# Substitutions in a minibinder against an acidic face of a DUF1380 protein

A surface crowded with aspartate and glutamate poses a chemical problem for a binder. Carboxylates are well solvated, and a partner that covers them has to replace the water it displaces with suitable polar contacts while also fitting the uncharged groups between them. The site studied here, on the DUF1380 domain-containing protein from Sodalis glossinidius, was such a surface, built from helices and their connecting loops.

Target sequence: MALEVLMYGTIKAISERLFHAYGGDEPLAVLIWDRPAIADIGRDDHVTDEEVLTVLEYIGSLPISLYRDAGINREGVEEMIYETIARRRRSVTVDAGMLESVLHLAASVLDSNTPEDMDAETRSGHLAIAVLVKVLHTCRPPPGGRQYSGG

Starting design, a 93-residue minibinder: MDDPRSTLGTRPRPPAYVAALVRRVFAQMERIMARVAEGETEENLEFAFHVYINVKGGLRVLRHQGVVYTPEQAAAIDRFEAFMADLERRRAA

In silico complex, binder last:
Amino acid sequence: MALEVLMYGTIKAISERLFHAYGGDEPLAVLIWDRPAIADIGRDDHVTDEEVLTVLEYIGSLPISLYRDAGINREGVEEMIYETIARRRRSVTVDAGMLESVLHLAASVLDSNTPEDMDAETRSGHLAIAVLVKVLHTCRPPPGGRQYSGG
Amino acid sequence: MDDPRSTLGTRPRPPAYVAALVRRVFAQMERIMARVAEGETEENLEFAFHVYINVKGGLRVLRHQGVVYTPEQAAAIDRFEAFMADLERRRAA
Repeated sequence: MALEVLMYGTIKAISERLFHAYGGDEPLAVLIWDRPAIADIGRDDHVTDEEVLTVLEYIGSLPISLYRDAGINREGVEEMIYETIARRRRSVTVDAGMLESVLHLAASVLDSNTPEDMDAETRSGHLAIAVLVKVLHTCRPPPGGRQYSGG
Repeated sequence: MDDPRSTLGTRPRPPAYVAALVRRVFAQMERIMARVAEGETEENLEFAFHVYINVKGGLRVLRHQGVVYTPEQAAAIDRFEAFMADLERRRAA
């Protein structure tokens, strides 16, 4: 089965996919974007591990034909980092009641995971929920707050 | 508008590198518009928006290197940005 997209994953997962897709004697050229390469480019912007992995995952999602036609160069990776930072660090205004409902559901799903199965993404999710719950508590109206009705 | 806290694209580049990047960025803008003109298929839009990432990165570098565009080049950039803004608006509907 021939590869149609680039790859993102652990070295174990990638190696398994290569062995499945190619015979053991098939010569290949391999080009690597890795965590250190992305982190170095974004060092002075203080990229987080999550931002680095987001860029790597995007690269790994590209069709091979698109990569061969358009490539991935340093300026493109710089822009991927720039856009990732812009998207992940932006502020939004949301309805507190809707946010509370979503957080409650998300916490329920995360609580069904065992500690042994907790990966970095799940741990990040627990941390994000804790932060947002704290924000909701500080933004609650005072006791006796009035009910707002549109005009 | 560039985030003033970002350092991406700010490191000095050799003049020959900058000249080559100018040529590549303008060529990429034309490739995007030509590909979309062939049809707004999923494949062509994926090409356009990915190559647009390369264009934005290149333009950021050129901006930080202090490149002064000719009036024709500046107009071409404005037309391209309007083209992409229109495409994005129509596809978001």

All structures and binding effects described here were computed, and experiments would be needed to confirm them.

In the starting model, the binder's N-terminal loop lay across target D44, D45, E78 and Y82. Binder helix 1 faced target E75 and D69, and helix 2 ran from target P63 and L66 toward E79 and E83. Each variant was made from, and compared with, the best design so far, called the reference.

## R to Y at position 60

Binder R60, in helix 2, formed a salt bridge with target E79 and rested against target Y82. The tyrosine variant underperformed the starting design in silico and was dropped. Y60 found no stable partner, and binder M1 and D3 lost their backbone hydrogen bonds to target Y82. New contacts elsewhere, including binder R5 against that tyrosine, apparently did not make up for these losses and the missing charge pair.

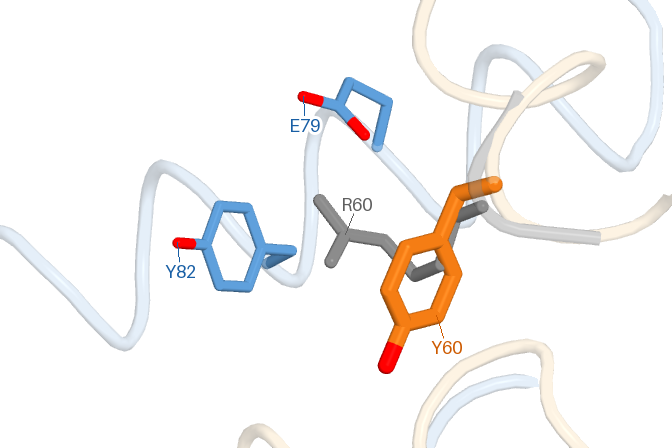
R to Y at binder position 60 near target E79 and Y82, with the old side chain in gray, the new one in orange and target residues in blue. In every panel, a dashed line is a polar contact in that particular model; the description keeps to bonds found in a majority of the models.

## R to A at position 60

Alanine reduced the same arginine to a methyl group, removing both the charge facing target E79 and the chain lying against target Y82. This variant underperformed by a wide margin in silico and was discarded. It gave no reliable binding pose. Together with the tyrosine result, this suggested that the position needed a long cationic side chain, for which aromatic bulk was at best a partial replacement.

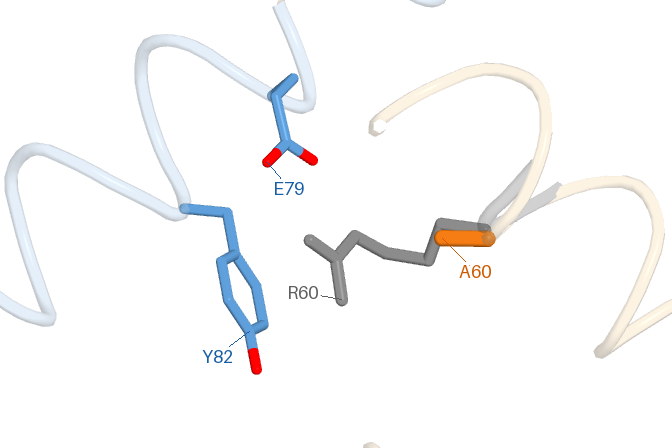
R to A at binder position 60, laid onto the reference pose, with target E79 and Y82.

## S to R at position 6

In the binder's N-terminal loop, S6 hydrogen-bonded to target D45 and sat against target Y82. With arginine there, the design underperformed in silico, so serine stayed. R6 only grazed D45, and the contacts of binder M1 and D3 with Y82 disappeared. A short, well-placed hydroxyl seemed to serve this carboxylate better than a complementary charge on a long chain.

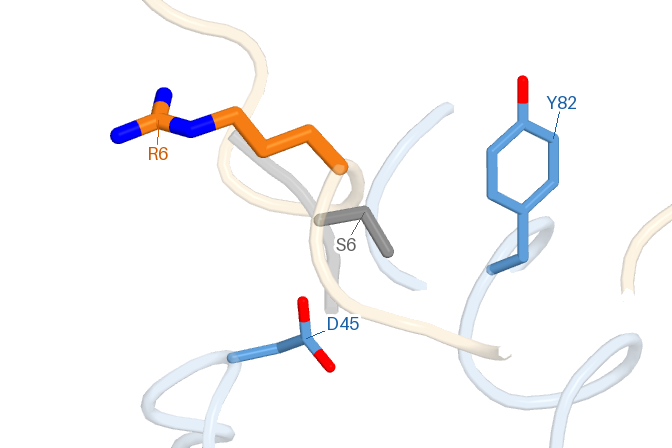
S to R at binder position 6, with target D45 and Y82.

## G to R at position 9

Binder G9, in the same loop, made only glancing contact with target E78. The arginine substitution underperformed heavily in silico and was not kept. The complex could not be modelled with confidence, so contacts offered no explanation. Possibly the loop depended on glycine's small size or on backbone angles that other residues adopt poorly.

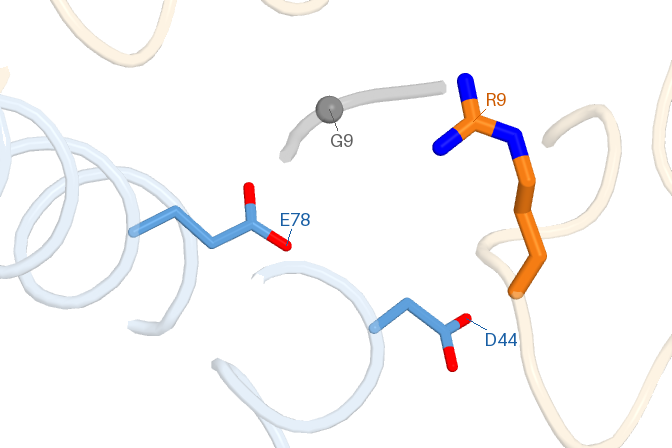
G to R at binder position 9, laid onto the reference pose, with target D44 and E78.

## K to L at position 56

K56, in binder helix 2, lay along target E79 and formed a salt bridge with target E83. Leucine offered hydrocarbon bulk without the charge. In silico, the variant greatly underperformed the reference, which was retained. No dependable pose emerged. Losing an ammonium group between two target carboxylates was a plausible cause.

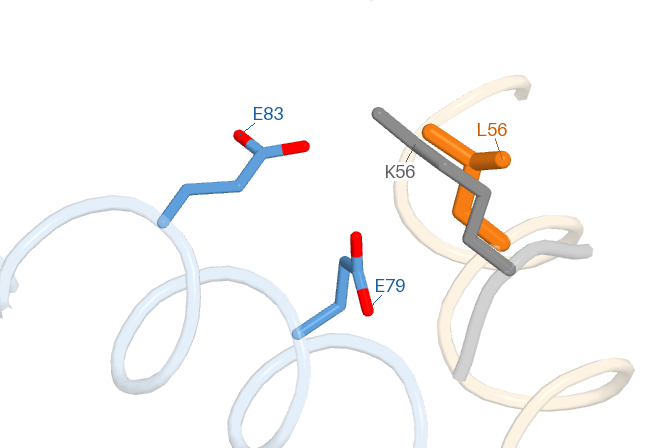
K to L at binder position 56, with target E79 and E83.

## R to V at position 13 and L to Y at position 21

Binder loop residue R13 paired with target E78, although it also sat near the like charge of target R74. Binder L21, in helix 1, leaned on target E75. The double variant underperformed severely in silico, and neither substitution was kept. Its placement on the target was uncertain. A lost salt bridge or crowding by the larger ring could have been responsible, but the effects could not be separated.

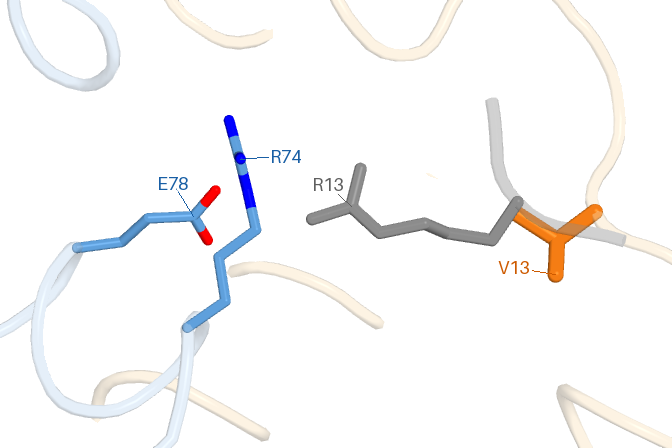
R to V at binder position 13, laid onto the reference pose, with target R74 and E78.

## R to M at position 5

R5, in the binder loop, only brushed target D45. Replacing it with methionine gave a variant that underperformed in silico and was set aside. M5 made no lasting contact. Elsewhere, binder M1 and H50 lost hydrogen bonds to target Y82 and G71, respectively, and binder R31 lost its salt bridge with target D69. The arginine may have supplied general attraction to the acidic surface, since its direct contact hardly explained the result.

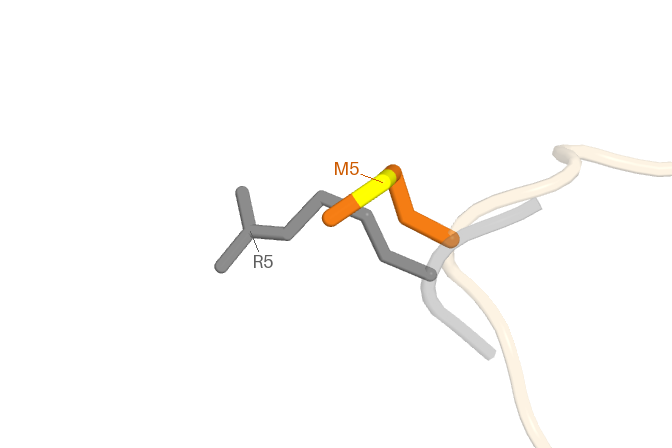
R to M at binder position 5, with no target residue near enough to be drawn.

## L to H at position 8

Binder L8 reached from the loop in among target I41, D45, E78, I81 and Y82. The histidine variant underperformed in silico, leaving the reference unchanged. Its pose was too uncertain for contacts to be read. The target's isoleucines and tyrosine gave this spot a partly nonpolar lining, which probably suited leucine better than a polar imidazole.

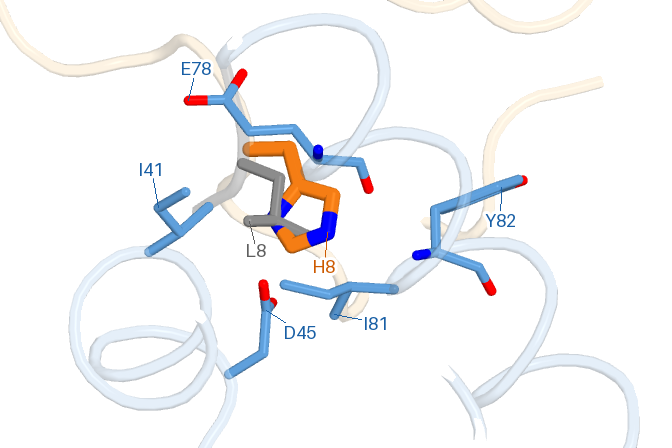
L to H at binder position 8, with target I41, D45, E78, I81 and Y82.

## N to Q at position 54

N54, in binder helix 2, was just within reach of target A70, G71, N73 and G76. Glutamine carries the same amide one methylene farther out. This variant outperformed the starting design by a large margin in silico and became the reference.

Q54 hydrogen-bonded to the backbone of target A70 and G71 and to target N73, and it fitted against N73 and G76. Binder F47 also gained contact with target A70, while binder L8, E46 and V61 eased away from target I41, P63 and E75, respectively. The extra length probably brought the amide within bonding range of the target loop, where backbone groups are more available than in a helix.

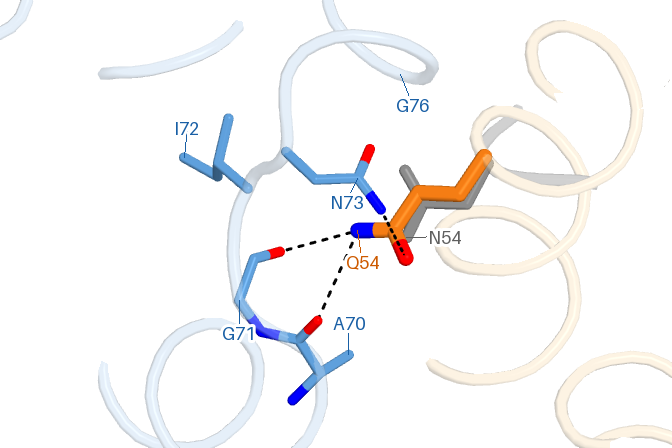
N to Q at binder position 54, with target A70, G71, I72, N73 and G76.

## S to E at position 6

In the new reference, binder S6 still hydrogen-bonded to target D45 and touched target Y82. Glutamate at this position underperformed in silico and was not carried forward. E6 held no steady contact, binder D3 released Y82, and binder R5 settled against target Y82, I85 and A86. Repulsion from D45 may have contributed, but arginine had also done poorly here, so a need for a small hydrogen-bonding residue fitted both results better.

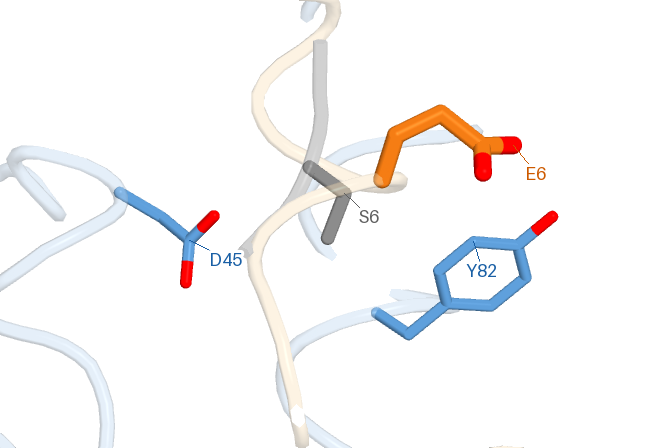
S to E at binder position 6, with target D45 and Y82.

## T to R at position 7 and E to Q at position 46

Binder loop residue T7 lay against target D44 and hydrogen-bonded to target D45 through both backbone and side chain. Binder E46, in helix 2, skimmed target P63 and L66. Together, the substitutions outperformed the reference in silico, and both joined Q54 in the new reference.

R7 kept the D44 contact and the backbone bond to D45 but lost the side-chain bond, and Q46 remained marginal. The contacts therefore did not explain the gain. Both changes made the binder's charge more positive, which may have suited the acidic target, although neither could be credited alone.

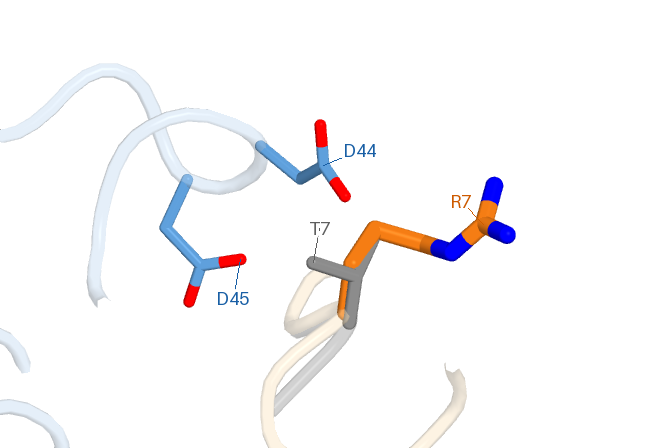
T to R at binder position 7, with target D44 and D45.

## R to I at position 24

R24, in binder helix 1, formed a salt bridge with target E75. The isoleucine variant roughly matched the reference in silico and was not adopted. I24 did not engage the target, but binder Y17 and V61 moved against E75. Binder Q54 exchanged its hydrogen bonds to target G71 and N73 for one to the N73 backbone. The salt bridge appeared dispensable, perhaps because other binder residues still covered E75.

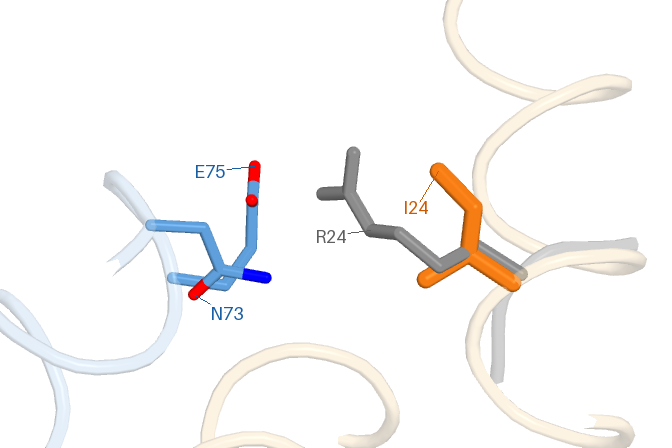
R to I at binder position 24, with target N73 and E75.

## K to E at position 56 and G to H at position 58

Both positions lay in binder helix 2, where K56 contacted target E79 and paired with target E83, and G58 lightly touched target E75. In silico this combination underperformed drastically, and it was dropped. No trustworthy pose was obtained. Placing a carboxylate between two others was likely unfavorable, in line with the earlier leucine result, but added bulk at position 58 could also have interfered.

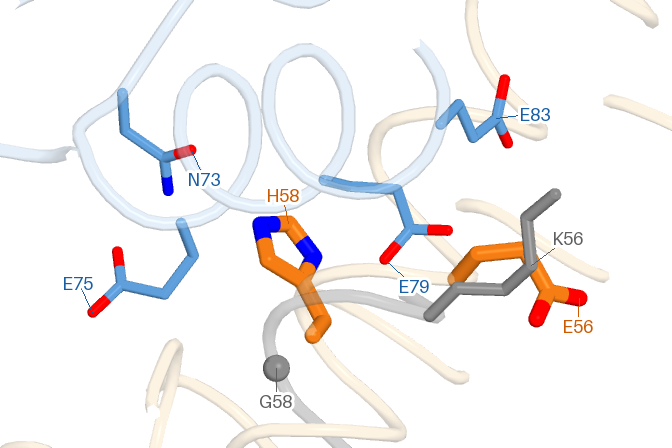
K to E at binder position 56 and G to H at position 58, with target N73, E75, E79 and E83.

## L to Q at position 8 and R to L at position 35

Binder L8 nestled among target D45, E78, I81 and Y82, while binder R35, in helix 1, formed a salt bridge with target D69. The variant strongly underperformed in silico, so both original residues stayed. Q8 touched and hydrogen-bonded to D45 but lost E78, I81 and Y82, and L35 had no consistent partner. As with histidine, a polar residue at position 8 seemed a poor exchange for nonpolar packing, though the missing salt bridge may have shared the blame.

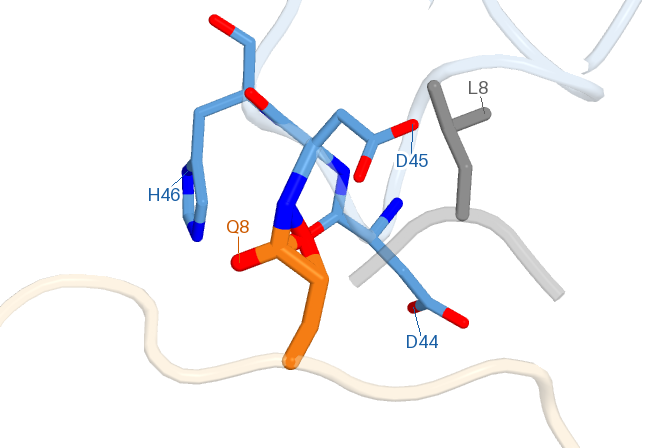
L to Q at binder position 8, with the reference binder laid onto the new pose beside target D44, D45 and H46.

## L to F at position 21

Binder L21 rested against target E75 from helix 1. Phenylalanine underperformed leucine in silico and was not retained. F21 still touched E75, but binder Y17 lost its hydrogen bond to that residue. Binder R11 also lost its salt bridge with target D44 and came near the like charge of target R74. The ring may have displaced its neighbors, which would also fit the earlier double variant with tyrosine here.

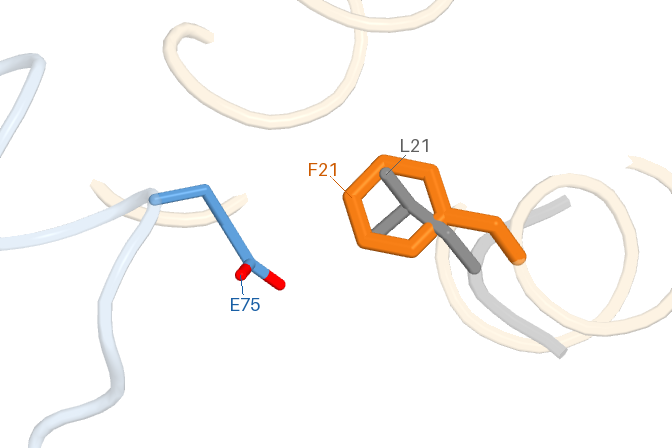
L to F at binder position 21, with target E75.

## R to K at position 31

From helix 1, binder R31 formed a salt bridge with target D69 and hydrogen-bonded to its backbone. Lysine performed about on a par with the reference in silico, and arginine was kept. K31 had no persistent target contact. The direct bonds therefore seemed to matter little, possibly because the positive charge remained and binder R35 still paired with D69.

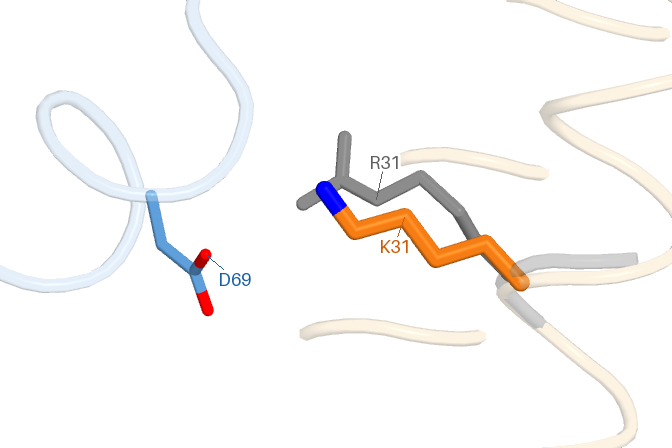
R to K at binder position 31, with target D69.

## Q to R at position 46 and I to S at position 53

In binder helix 2, Q46 lay at the fringe of target P63 and L66, and I53 fitted against target Y58, G76 and E79. The double variant came out about level in silico, and the reference stood. R46 made fuller contact with P63 and L66, whereas S53 only grazed target E75, E79 and E83. Binder K56 gained a salt bridge with E79, and binder Q54 lost its hydrogen bond to target N73. Gains and losses may have cancelled, or both substitutions may have mattered little.

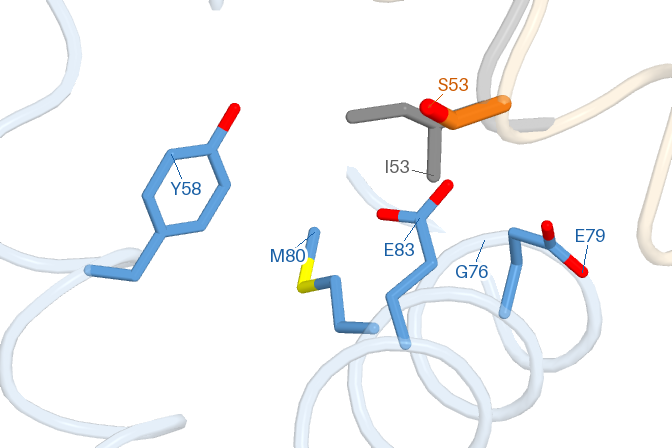
I to S at binder position 53, with target Y58, G76, E79, M80 and E83.

## Y to T at position 17

Y17, in binder helix 1, hydrogen-bonded to target E75. Threonine kept a hydroxyl on a much shorter side chain. The variant underperformed in silico and was rejected. T17 made no stable contact, and a new salt bridge from binder R13 to E75 apparently did not compensate. Tyrosine's reach was probably needed to deliver the hydroxyl to the carboxylate.

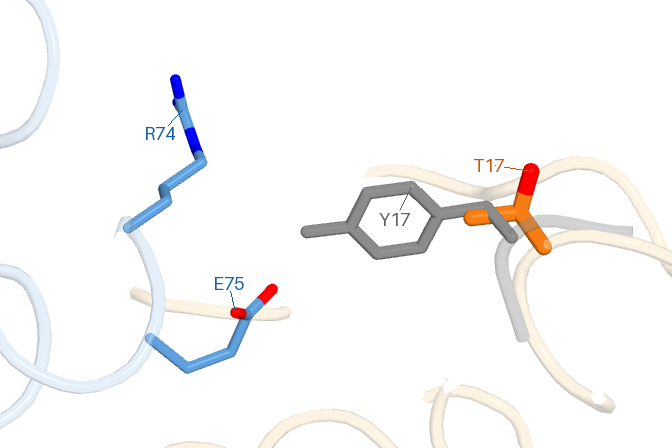
Y to T at binder position 17, with target R74 and E75.

## The resulting design

The best design carried T to R at position 7, E to Q at position 46 and N to Q at position 54. It far outperformed the starting design in silico, and its interface was predicted with confidence.

Final sequence: MDDPRSRLGTRPRPPAYVAALVRRVFAQMERIMARVAEGETEENLQFAFHVYIQVKGGLRVLRHQGVVYTPEQAAAIDRFEAFMADLERRRAA

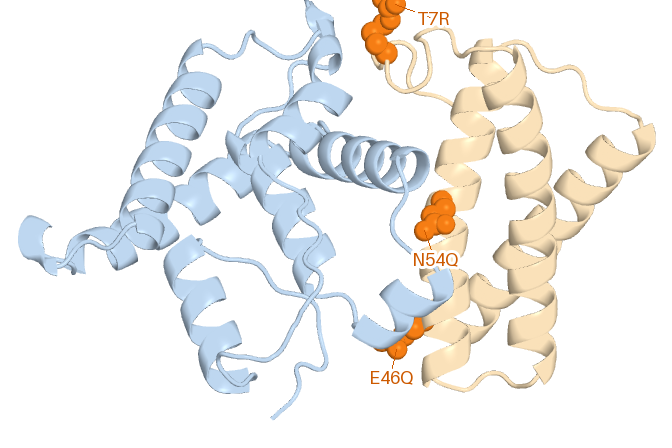
The whole final complex, with the target in pale blue, the binder in pale orange and the side chains that differ from the start as orange spheres.

## What this target wants from a binder

The predictions favored glutamine at binder position 54, long enough to hydrogen-bond with the target stretch from A70 to N73. Along the same binder helix, they favored the cations K56 and R60 opposite target E83 and E79. In the binder loop, they favored nonpolar L8 against target I81 and Y82, small polar S6 at target D45, glycine at position 9 and arginine at position 5. At target E75, the preferred binder residues were the long hydrogen-bond donor Y17 and the aliphatic L21. Binder R7 and Q46 were favored as a pair, while the salt bridges from binder R24 and R31 each appeared dispensable.

The computed results argued against removing the positive charge at binder position 56 or 60, making position 8 polar, enlarging position 6, 9 or 21, and shortening position 17. Despite the target's acidity, arginine at position 6 or 9 weakened predicted binding, so added positive charge appeared useful only where the side chain also fitted.